# Designing a minibinder for a dinitrogenase cofactor biosynthesis protein

The target is a dinitrogenase iron-molybdenum cofactor biosynthesis protein from Bacteroidales, possibly a single domain of it.

Target sequence: MKVAITSSGKELTSLPDKRFGRCNYFVIYDTENDSVEVVDNPNRDHNEGAGPAAVQLIASKGAGKIITGHLGDKAATVAKRLGMEMTPLDDNQRSVEEVIQMIRQNN

The starting design is an 80-residue minibinder: SLSKEEVKKIMREAFKAYGFPPSLTKELTSFDQPPYPEDDEDFEYVAEELKKRGFKEELEKLPEAFKKAAEAFEAARAAQ

Predicted starting complex, target first:
Amino acid sequence: MKVAITSSGKELTSLPDKRFGRCNYFVIYDTENDSVEVVDNPNRDHNEGAGPAAVQLIASKGAGKIITGHLGDKAATVAKRLGMEMTPLDDNQRSVEEVIQMIRQNN
Amino acid sequence: SLSKEEVKKIMREAFKAYGFPPSLTKELTSFDQPPYPEDDEDFEYVAEELKKRGFKEELEKLPEAFKKAAEAFEAARAAQ
């Protein structure tokens, strides 16, 4: 399964981004291959609808799960319609790398 | 569409008009991406942050602040 994690930067040492639709990057972690892809988020500058557009973007990358700080109601509706799992981050002190390590340890 | 800096100015002015403290106003408008006044996810995010931090009076006024900002945003876009 591919998991999309919001990131404030390109480096895995970056903190997750607190916002979903306007995050700087998505980190796509493949739990089957233990591989990562860093994806630029072109939707972050949209006047409106950034969240739903971002869901479509990560779905196009094959993500089946979202890990983010905040996920808006419209974005959540689109994600649910696509059958995606959604997990909020309740701790923004862990890096994206540490989040990936937690996913590995629970598999 | 409006630039990031124009949106920051609009949001800063709206928050000030509705009595948000200067330090809170600065923080809410200093993100890499400002809260866009017509984006409901941005409203939801700001509202949740105010609730978590105990800014009850500001949370109460947030809908009117965003509505004021959206009016300014439309006016600025129409002038382009």
């Amino acid at each position: 399964m591919k998991v999309a994690i919001t990131s404030s930067g390109k480096e895995l040492t970056s903190l997750p981004d607190k916002r979903f639709g306007r995050c700087n990057y998505f980190v796509i972690y493949d739990t089957e291959n233990d591989s990562v892809e860093v994806v630029d988020n072109p939707n972050r500058d949209h006047n409106e609808g950034a969240g739903p557009a971002a869901v479509q973007l990560i779905a196009s990358k094959g993500a089946g799960k979202i890990i983010t700080g905040h996920l808006g109601d419209k974005a959540a509706t689109v994600a649910k319609r696509l059958g995606m799992e959604m997990t909020p981050l309740d701790d923004n002190q862990r890096s994206v790398e540490e989040v990936i390590q937690m996913i590995r340890q629970n598999n | 569409s409006l630039s990031k800096e124009e949106v920051k100015k609009i949001m800063r002015e709206a928050f000030k008009a509705y009595g948000f403290p200067p330090s809170l106003t600065k923080e809410l408008t200093s993100f890499d991406q400002p809260p866009y006044p017509e984006d409901d996810e941005d409203f939801e995010y700001v509202a949740e942050e105010l609730k978590k931090r105990g800014f009850k009076e500001e949370l109460e006024k947030l809908p009117e602040a965003f509505k004021k900002a959206a009016e300014a945003f439309e006016a600025a876009r129409a002038a382009q």

The site consists mostly of target loops, around Lys18 to Arg22, Arg44 to Gly49 and His70 to Gly72, together with the helical Gly51, Asp73 and Lys74. It offers positive charges, negative charges and exposed backbone. The binder meets it mainly with its third helix and the preceding loop.

All structures and binding outcomes here come from computation rather than measurement. Each round makes one change to the incumbent, the best design so far, and is judged against it.

## Round 1: Tyr45 to Thr

The binder's Tyr45, in helix 3, rests against the target's Lys18, Arg19 and His70. Is the Thr variant better, worse or a tie?

Prediction: Much worse. The model cannot place it on the target with confidence. Threonine keeps a hydroxyl but is probably too short to replace the ring's broad contact. Tyr45 stays.

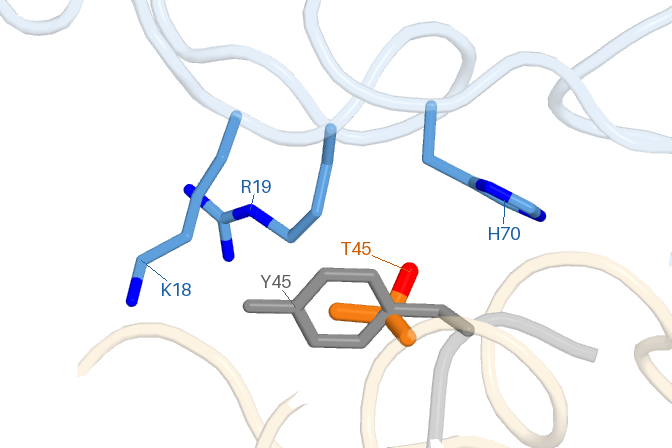
Tyr45 to Thr beside Lys18, Arg19 and His70, with the old side chain gray, the new one orange and target residues blue. Only one of the repeated predictions is pictured each time, with dashes for its possible hydrogen bonds; the description keeps to bonds found in a majority of the models.

## Round 2: Asp39 to Tyr

Asp39, in the binder's loop, forms a salt bridge with the target's Arg22, touches Glu48 and hydrogen-bonds to the backbone of Gly49. Is Tyr here favourable or unfavourable for binding?

Prediction: Strongly unfavourable. No reliable bound arrangement emerges. A bulky, neutral ring probably cannot stand in for a compact carboxylate that serves both an arginine and the backbone. Asp39 is kept.

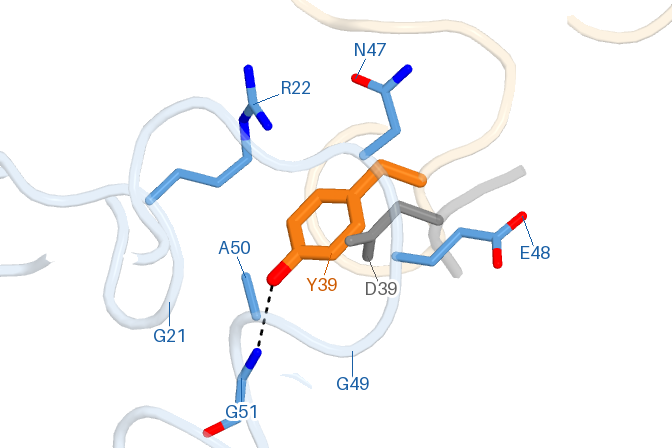
Asp39 to Tyr, with nearby target residues including Arg22, Glu48 and Gly49.

## Round 3: Pro34 to Trp

The binder's loop residue Pro34 only grazes the target's Arg19. True or false: changing it to Trp makes a weaker binder.

Prediction: True, it is expected to bind more weakly, and its position on the target becomes uncertain. So faint a contact does not explain the loss, but proline's rigidity may help shape the loop. The incumbent stands.

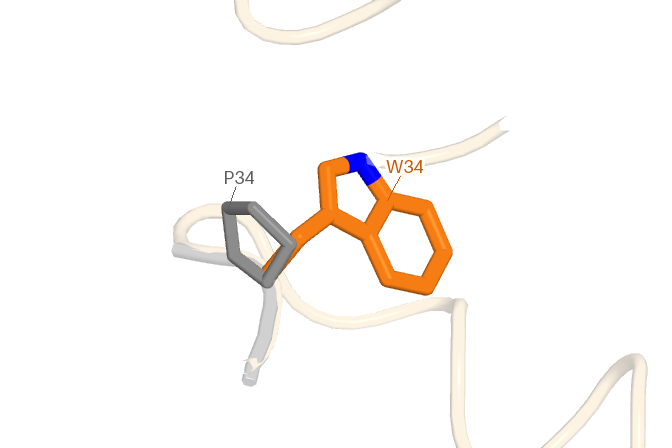
Pro34 to Trp, with no target residue close enough to be drawn.

## Round 4: Ser1 to Ala

Ser1, at the binder's N-terminus, brushes the target's Asn47. Does Ala weaken the interaction?

Prediction: No, the modelled interaction is essentially unaffected. Ala1 makes no lasting contact with the target, and the serine hydroxyl apparently contributes little. With nothing gained, Ser1 remains.

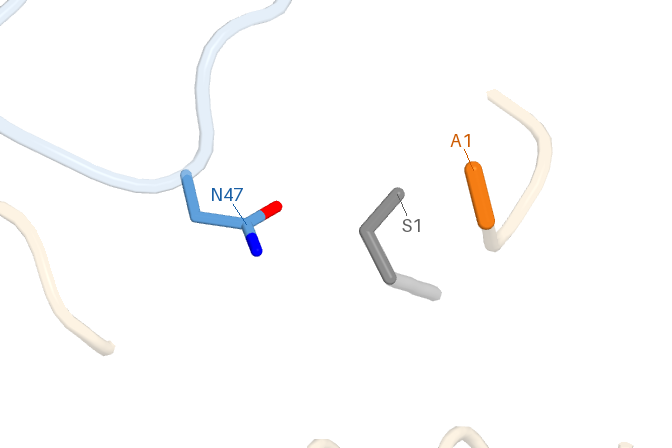
Ser1 to Ala near the target's Asn47.

## Round 5: Asp42 to Asn

Asp42, in binder helix 3, forms salt bridges with the target's Arg19 and Arg22 and also lies against Arg22. Is Asn a good idea or a bad one?

Prediction: A bad idea; computed binding drops sharply, and no dependable complex is found. Asparagine has nearly the same shape without the charge, which suggests that charge is what matters between these arginines. Asp42 stays.

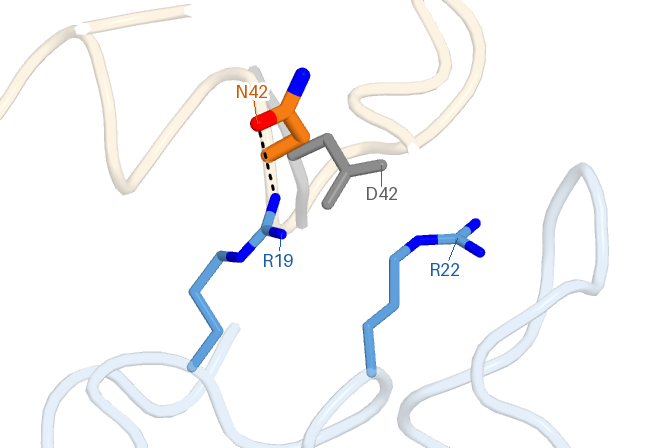
Asp42 to Asn beside the target's Arg19 and Arg22.

## Round 6: Asp32 to Glu

Asp32, in the binder's loop, only just reaches Asn24 on a target strand. Would you tag the Glu variant better, worse or a tie?

Prediction: Better. Glu32 hydrogen-bonds to Asn24. The extra methylene probably brings the same acidic group within bonding distance. This variant becomes the incumbent.

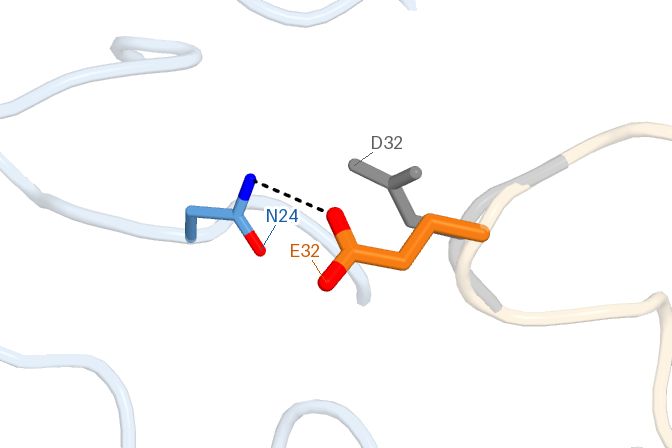
Asp32 to Glu beside the target's Asn24.

## Round 7: Tyr36 to Arg

The binder's loop residue Tyr36 lies against the target's Arg22, Asp45 and Asn47. State whether Arg is favourable or unfavourable for binding.

Prediction: Neither; it looks neutral. Arg36 touches the same residues, though it puts a positive charge near Arg22. The binder's Gln33 gains contact with Asp45, while its Asp39 loses hydrogen bonds to the backbone of Gly49 and Ala50, and its Glu41 loses one to Gly21. Gains and losses may cancel, and the incumbent keeps Tyr36.

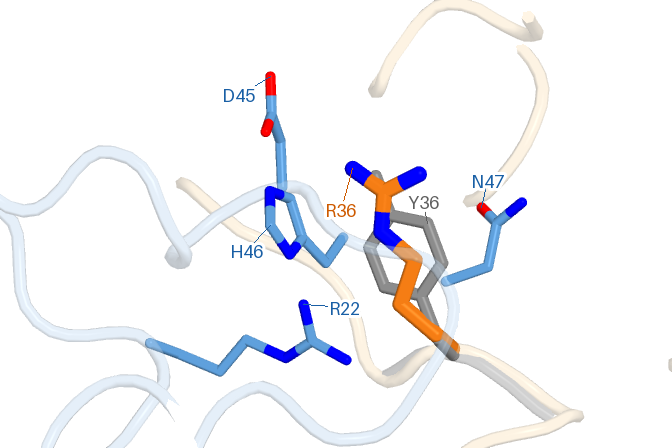
Tyr36 to Arg among the target's Arg22, Asp45, His46 and Asn47.

## Round 8: Glu38 to Gln

Glu38, in the binder's loop, makes only glancing contact with the target's Asn47 and Glu48. True or false: Gln here makes a weaker binder.

Prediction: False, it is predicted to bind more strongly. Gln38 settles against the target's Glu48, and the binder's Asp40 gains packing on Lys74. Removing a negative charge beside another glutamate probably eases repulsion while keeping a polar side chain. The new incumbent carries Glu32 and Gln38.

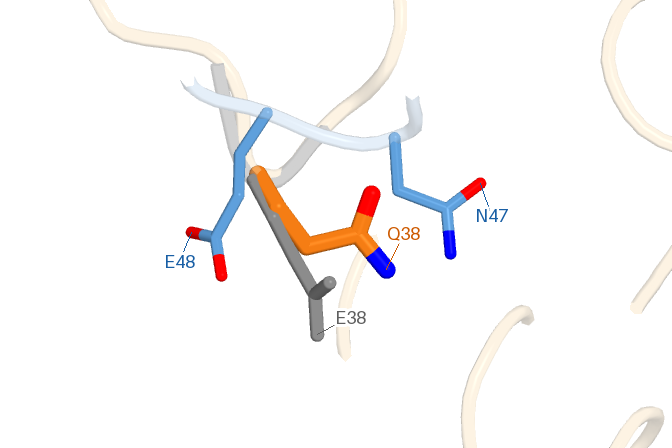
Glu38 to Gln beside the target's Asn47 and Glu48.

## Round 9: Gln38 to Leu

The binder's Gln38 now rests on the target's Glu48. Does changing it to Leu weaken the interaction?

Prediction: Yes, the modelled interaction is far weaker. Leu38 merely skims Arg22. The binder's Pro37 moves against His46 and Asn47, but its Tyr36 leaves Arg22 and Asn47, and its Asp39 loses the bond to Gly49. Being uncharged is apparently not enough, as this polar patch seems to suit an amide better than a hydrocarbon. Gln38 is retained.

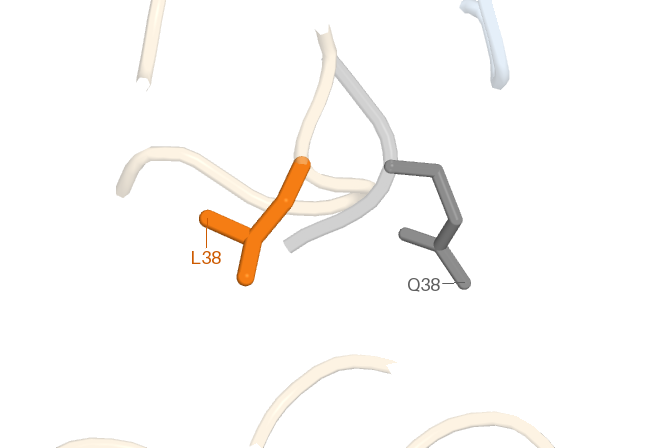
Gln38 to Leu, with the old binder laid onto the new pose and no target residue close enough to be drawn.

## Round 10: Tyr36 to Asp

In the incumbent, the binder's Tyr36 contacts the target's Arg22 and Asn47. Good idea or bad idea: Asp in its place?

Prediction: A bad idea, with a steep fall in expected binding and no trustworthy placement. An acid might seem a natural partner for Arg22, but aspartate is probably too short to cover this surface, and the target's Asp45 and Glu48 may repel it. The change is dropped.

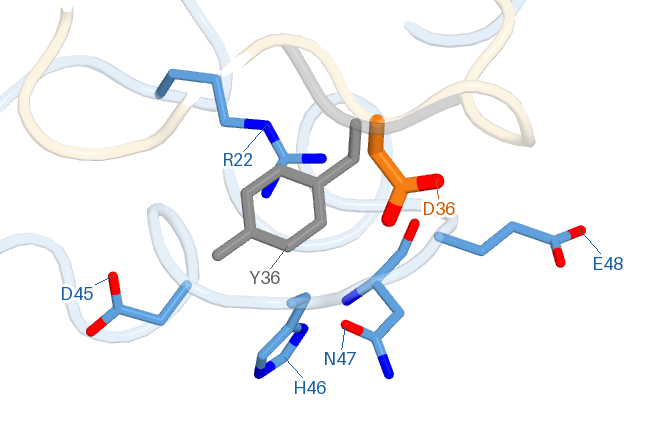
Tyr36 to Asp, with the target's Arg22 and its loop from Asp45 to Glu48.

## Round 11: Tyr36 to Ala

The binder's Tyr36 still spans the target's Arg22 and Asn47. Is the Ala variant better, worse or a tie?

Prediction: Far worse. Ala36 touches Asn47 but not Arg22, and a new contact between the binder's Gln33 and the target's Asp45 does not compensate. Since Arg roughly matches Tyr while Asp and Ala fall well short, reach seems to matter more than aromaticity. The incumbent is unchanged.

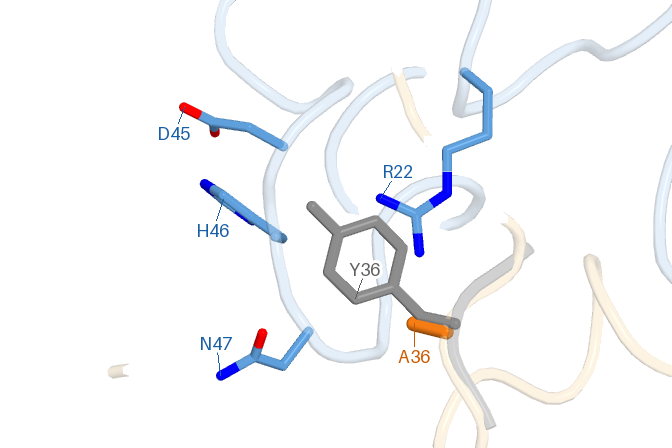
Tyr36 to Ala near the target's Arg22, Asp45, His46 and Asn47.

## Round 12: Phe31 to Pro

Phe31, in the binder's loop, leans on the target's Arg19. Is Pro favourable or unfavourable here?

Prediction: Very unfavourable. The model finds no convincing way to dock the variant. Proline removes the aromatic surface against the arginine and also constrains the backbone, and either effect could be responsible. Phe31 stays.

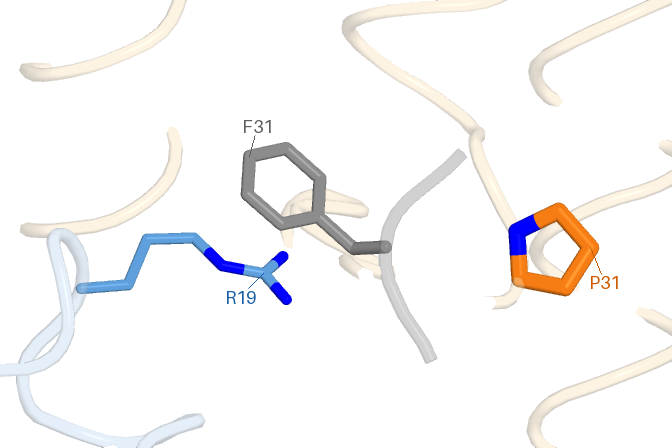
Phe31 to Pro near the target's Arg19, with the variant laid onto the earlier design's pose.

## Round 13: Glu41 to Asp

Glu41, in binder helix 3, hydrogen-bonds to the backbone of the target's Gly21 and Gly72 and lies against Gly72. True or false: Asp makes this a weaker binder.

Prediction: True, and the predicted loss is large. Asp41 still touches Gly72 but bonds to the backbone of Gly51 instead, and the binder's Tyr45 loses contact with Lys18. The charge is unchanged, so glutamate's length is probably needed to bridge the target's loops. Glu41 is kept.

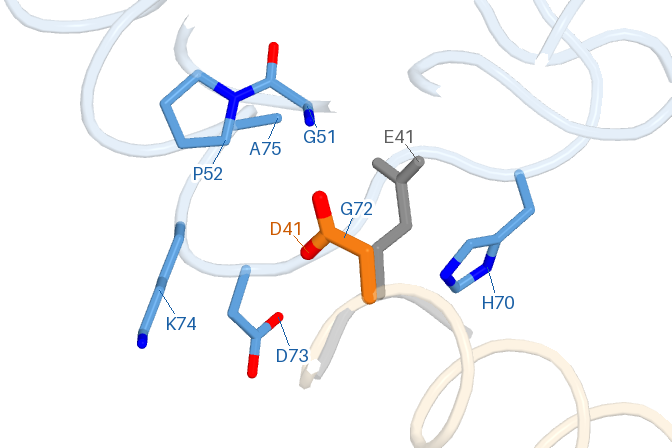
Glu41 to Asp, with target residues including Gly51, His70, Gly72 and Asp73.

## Round 14: Glu44 to Leu

Glu44, in binder helix 3, packs against the target's His70 and Asp73. It hydrogen-bonds to the backbone of Asp73 despite their like charges. Does Leu weaken the interaction?

Prediction: Yes, computed binding weakens. Leu44 only grazes His70, Leu71 and Gly72. Contacts shift elsewhere too: the binder's Leu2, Pro34 and Asp40 gain some, while its Phe31 leaves Arg19 and its Gln38 and Asp39 leave the target's Glu48. The lost hydrogen bond and packing probably outweigh any relief from repulsion. Glu44 remains.

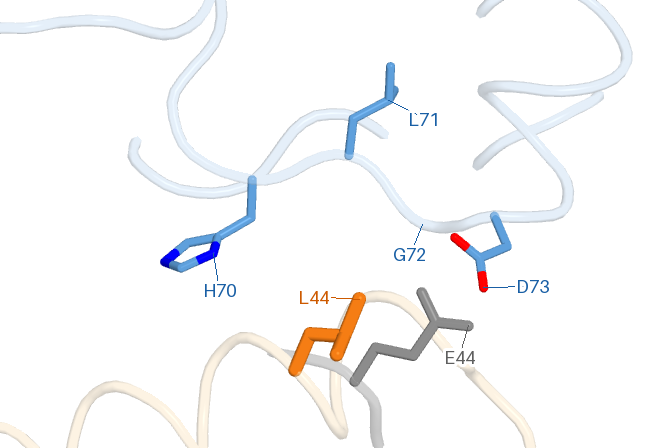
Glu44 to Leu beside the target's His70, Leu71, Gly72 and Asp73.

## Round 15: Tyr45 to Glu

The binder's Tyr45 covers the target's Lys18, Arg19 and His70. Is Glu there a good idea or a bad one?

Prediction: A bad one; expected affinity falls a long way. Glu45 scarcely reaches Lys18 and Arg19. The binder's Asp40 gains a bond to the backbone of Lys74, but its Phe31 and Gln33 lose their hold on Arg19, and its Asp39 loses the bond to Gly49. Opposite charge apparently cannot replace the ring's packing. The incumbent holds.

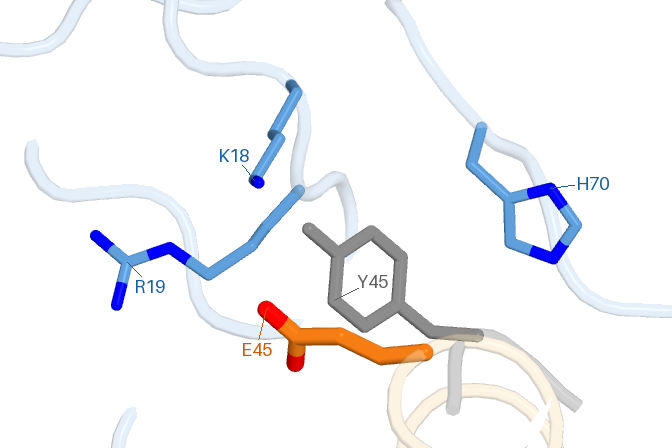
Tyr45 to Glu beside the target's Lys18, Arg19 and His70.

## Round 16: Tyr36 to Arg

The binder's Tyr36 touches the target's Arg22 and Asn47. The change from round 7 is now made in a design carrying Gln38. Better, worse or a tie?

Prediction: Better. Arg36 packs against Arg22, Asp45 and Asn47 and hydrogen-bonds to Asn47, despite the like charge of Arg22. The binder's Gln33 gains contact with Asp45, its Gln38 shifts from the target's Glu48 to Asn47, and its Asp40 loses packing on Lys74.

Arginine appears to supply the needed reach plus a hydrogen bond. Only position 38 differs from round 7, so the benefit seems to depend on that neighbour. Arg36 joins Glu32 and Gln38 in the incumbent.

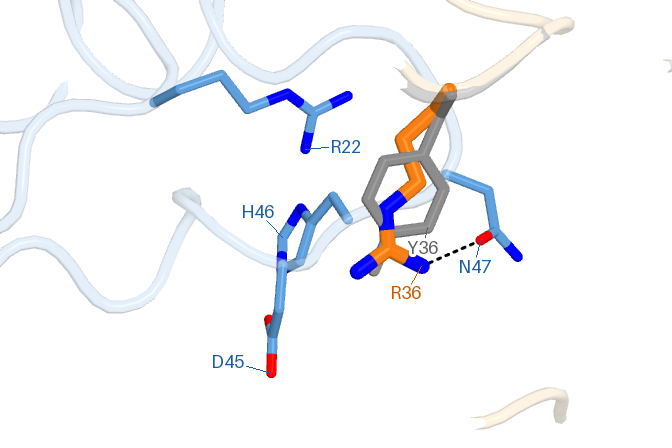
Tyr36 to Arg beside the target's Arg22, Asp45, His46 and Asn47.

## Round 17: Glu44 to Ala

The binder's Glu44 now lies against the target's His70, Gly72 and Asp73, still bonding to the backbone of Asp73. State whether Ala is favourable or unfavourable.

Prediction: Markedly unfavourable. Ala44 keeps only a faint contact with His70. The binder's Glu41 swaps its backbone partners from Gly21 and Gly72 to Lys74 and Ala75, and its Asp42 loses packing on Arg22. Together with the Leu result, this suggests that a long, polar side chain helps seat the helix. Glu44 stays.

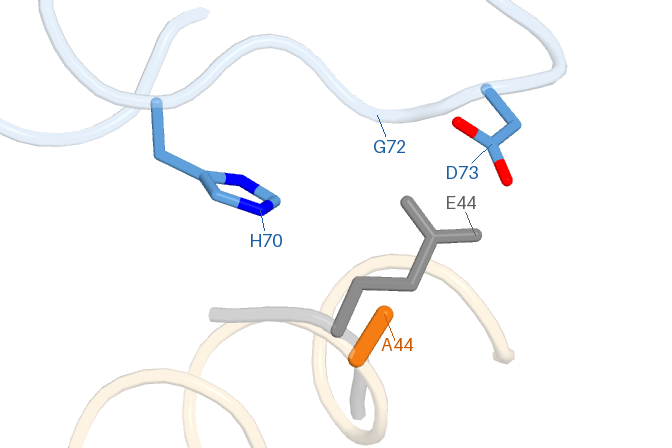
Glu44 to Ala beside the target's His70, Gly72 and Asp73.

## Round 18: Tyr45 to Arg

The binder's Tyr45 continues to rest on the target's Lys18, Arg19 and His70. True or false: Arg here makes a weaker binder.

Prediction: True, much weaker in the model, with no well-defined complex. Repulsion from Lys18 and Arg19 may contribute, but Thr and Glu also fare badly, so the missing ring is the likelier shared cause. Tyr45 is retained.

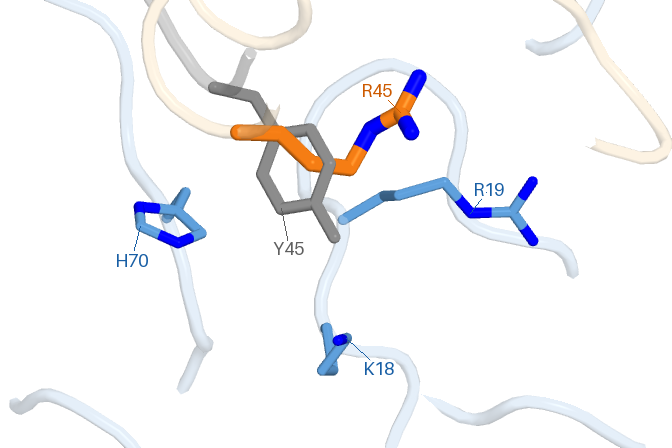
Tyr45 to Arg beside the target's Lys18, Arg19 and His70.

## Round 19: Gln33 to Arg

Gln33, in the binder's loop, hydrogen-bonds through its backbone to the target's Arg19 and packs against Arg22, Arg44 and Asp45. Does Arg weaken the interaction?

Prediction: Yes, the predicted interaction weakens greatly. Arg33 keeps the backbone bond and adds a hydrogen bond to Asn24 and a salt bridge with Asp45. However, it presses against the like-charged Arg44 and no longer packs on Arg22. The binder's Arg36 also loses contact with Asp45, and its Asp42 loses packing on Arg22. Repulsion and disturbed neighbours probably cost more than the new bonds provide. Gln33 stays.

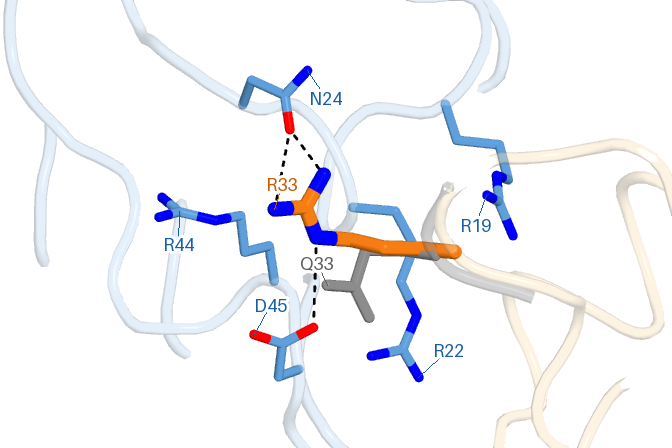
Gln33 to Arg among the target's Arg19, Arg22, Asn24, Arg44 and Asp45.

## The final design

The best design overall carries Asp32 to Glu, Glu38 to Gln and Tyr36 to Arg. It is predicted to bind far better than the starting design, with a confidently modelled interface.

Final sequence: SLSKEEVKKIMREAFKAYGFPPSLTKELTSFEQPPRPQDDEDFEYVAEELKKRGFKEELEKLPEAFKKAAEAFEAARAAQ

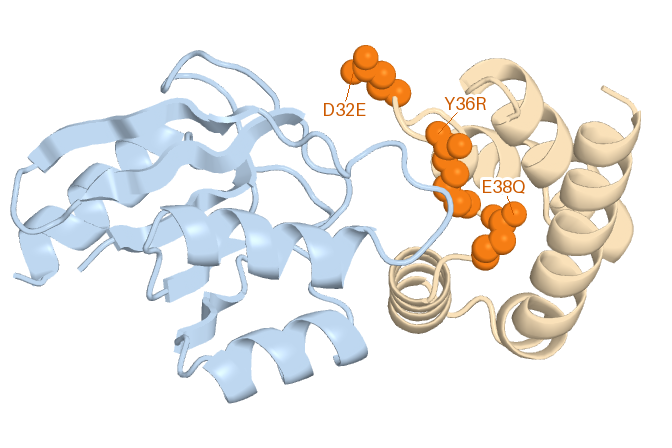
The whole final complex, with the target pale blue, the binder pale orange and the side chains that differ from the start as orange spheres.

## What this target wants from a binder

The predictions favor an acidic core with a precise fit. The binder's Asp42 pairs with the target's Arg19 and Arg22, and its Asp39 with Arg22. Its Glu41 reaches the backbone of Gly21 and Gly72, and its Glu44 that of Asp73. Beside them, the binder's Tyr45 provides an aromatic face for Lys18, Arg19 and His70, and its Phe31 covers Arg19. Further modelled contacts, not tested directly, join the binder's Asp40 to Lys74, its Glu48 to His70 and its Phe73 to Asn47.

In the binder's loop, the predictions favor long, polar side chains: neutral glutamines at 33 and 38, and arginine at 36 when Gln38 accompanies it. Glutamate is preferred to aspartate at 32, although its bond to Asn24 is not among the final design's main contacts. Pro34 seems worth keeping, perhaps for loop shape.

The predicted losses warn against removing the rings at binder positions 31 and 45, neutralising 42, putting a bulky neutral residue at 39, shortening 36 or 41, using nonpolar residues at 38 or 44, and adding positive charge at 33. Charge matching alone is a poor guide to this site, where the models also favor side chains that reach their partners without displacing their neighbours.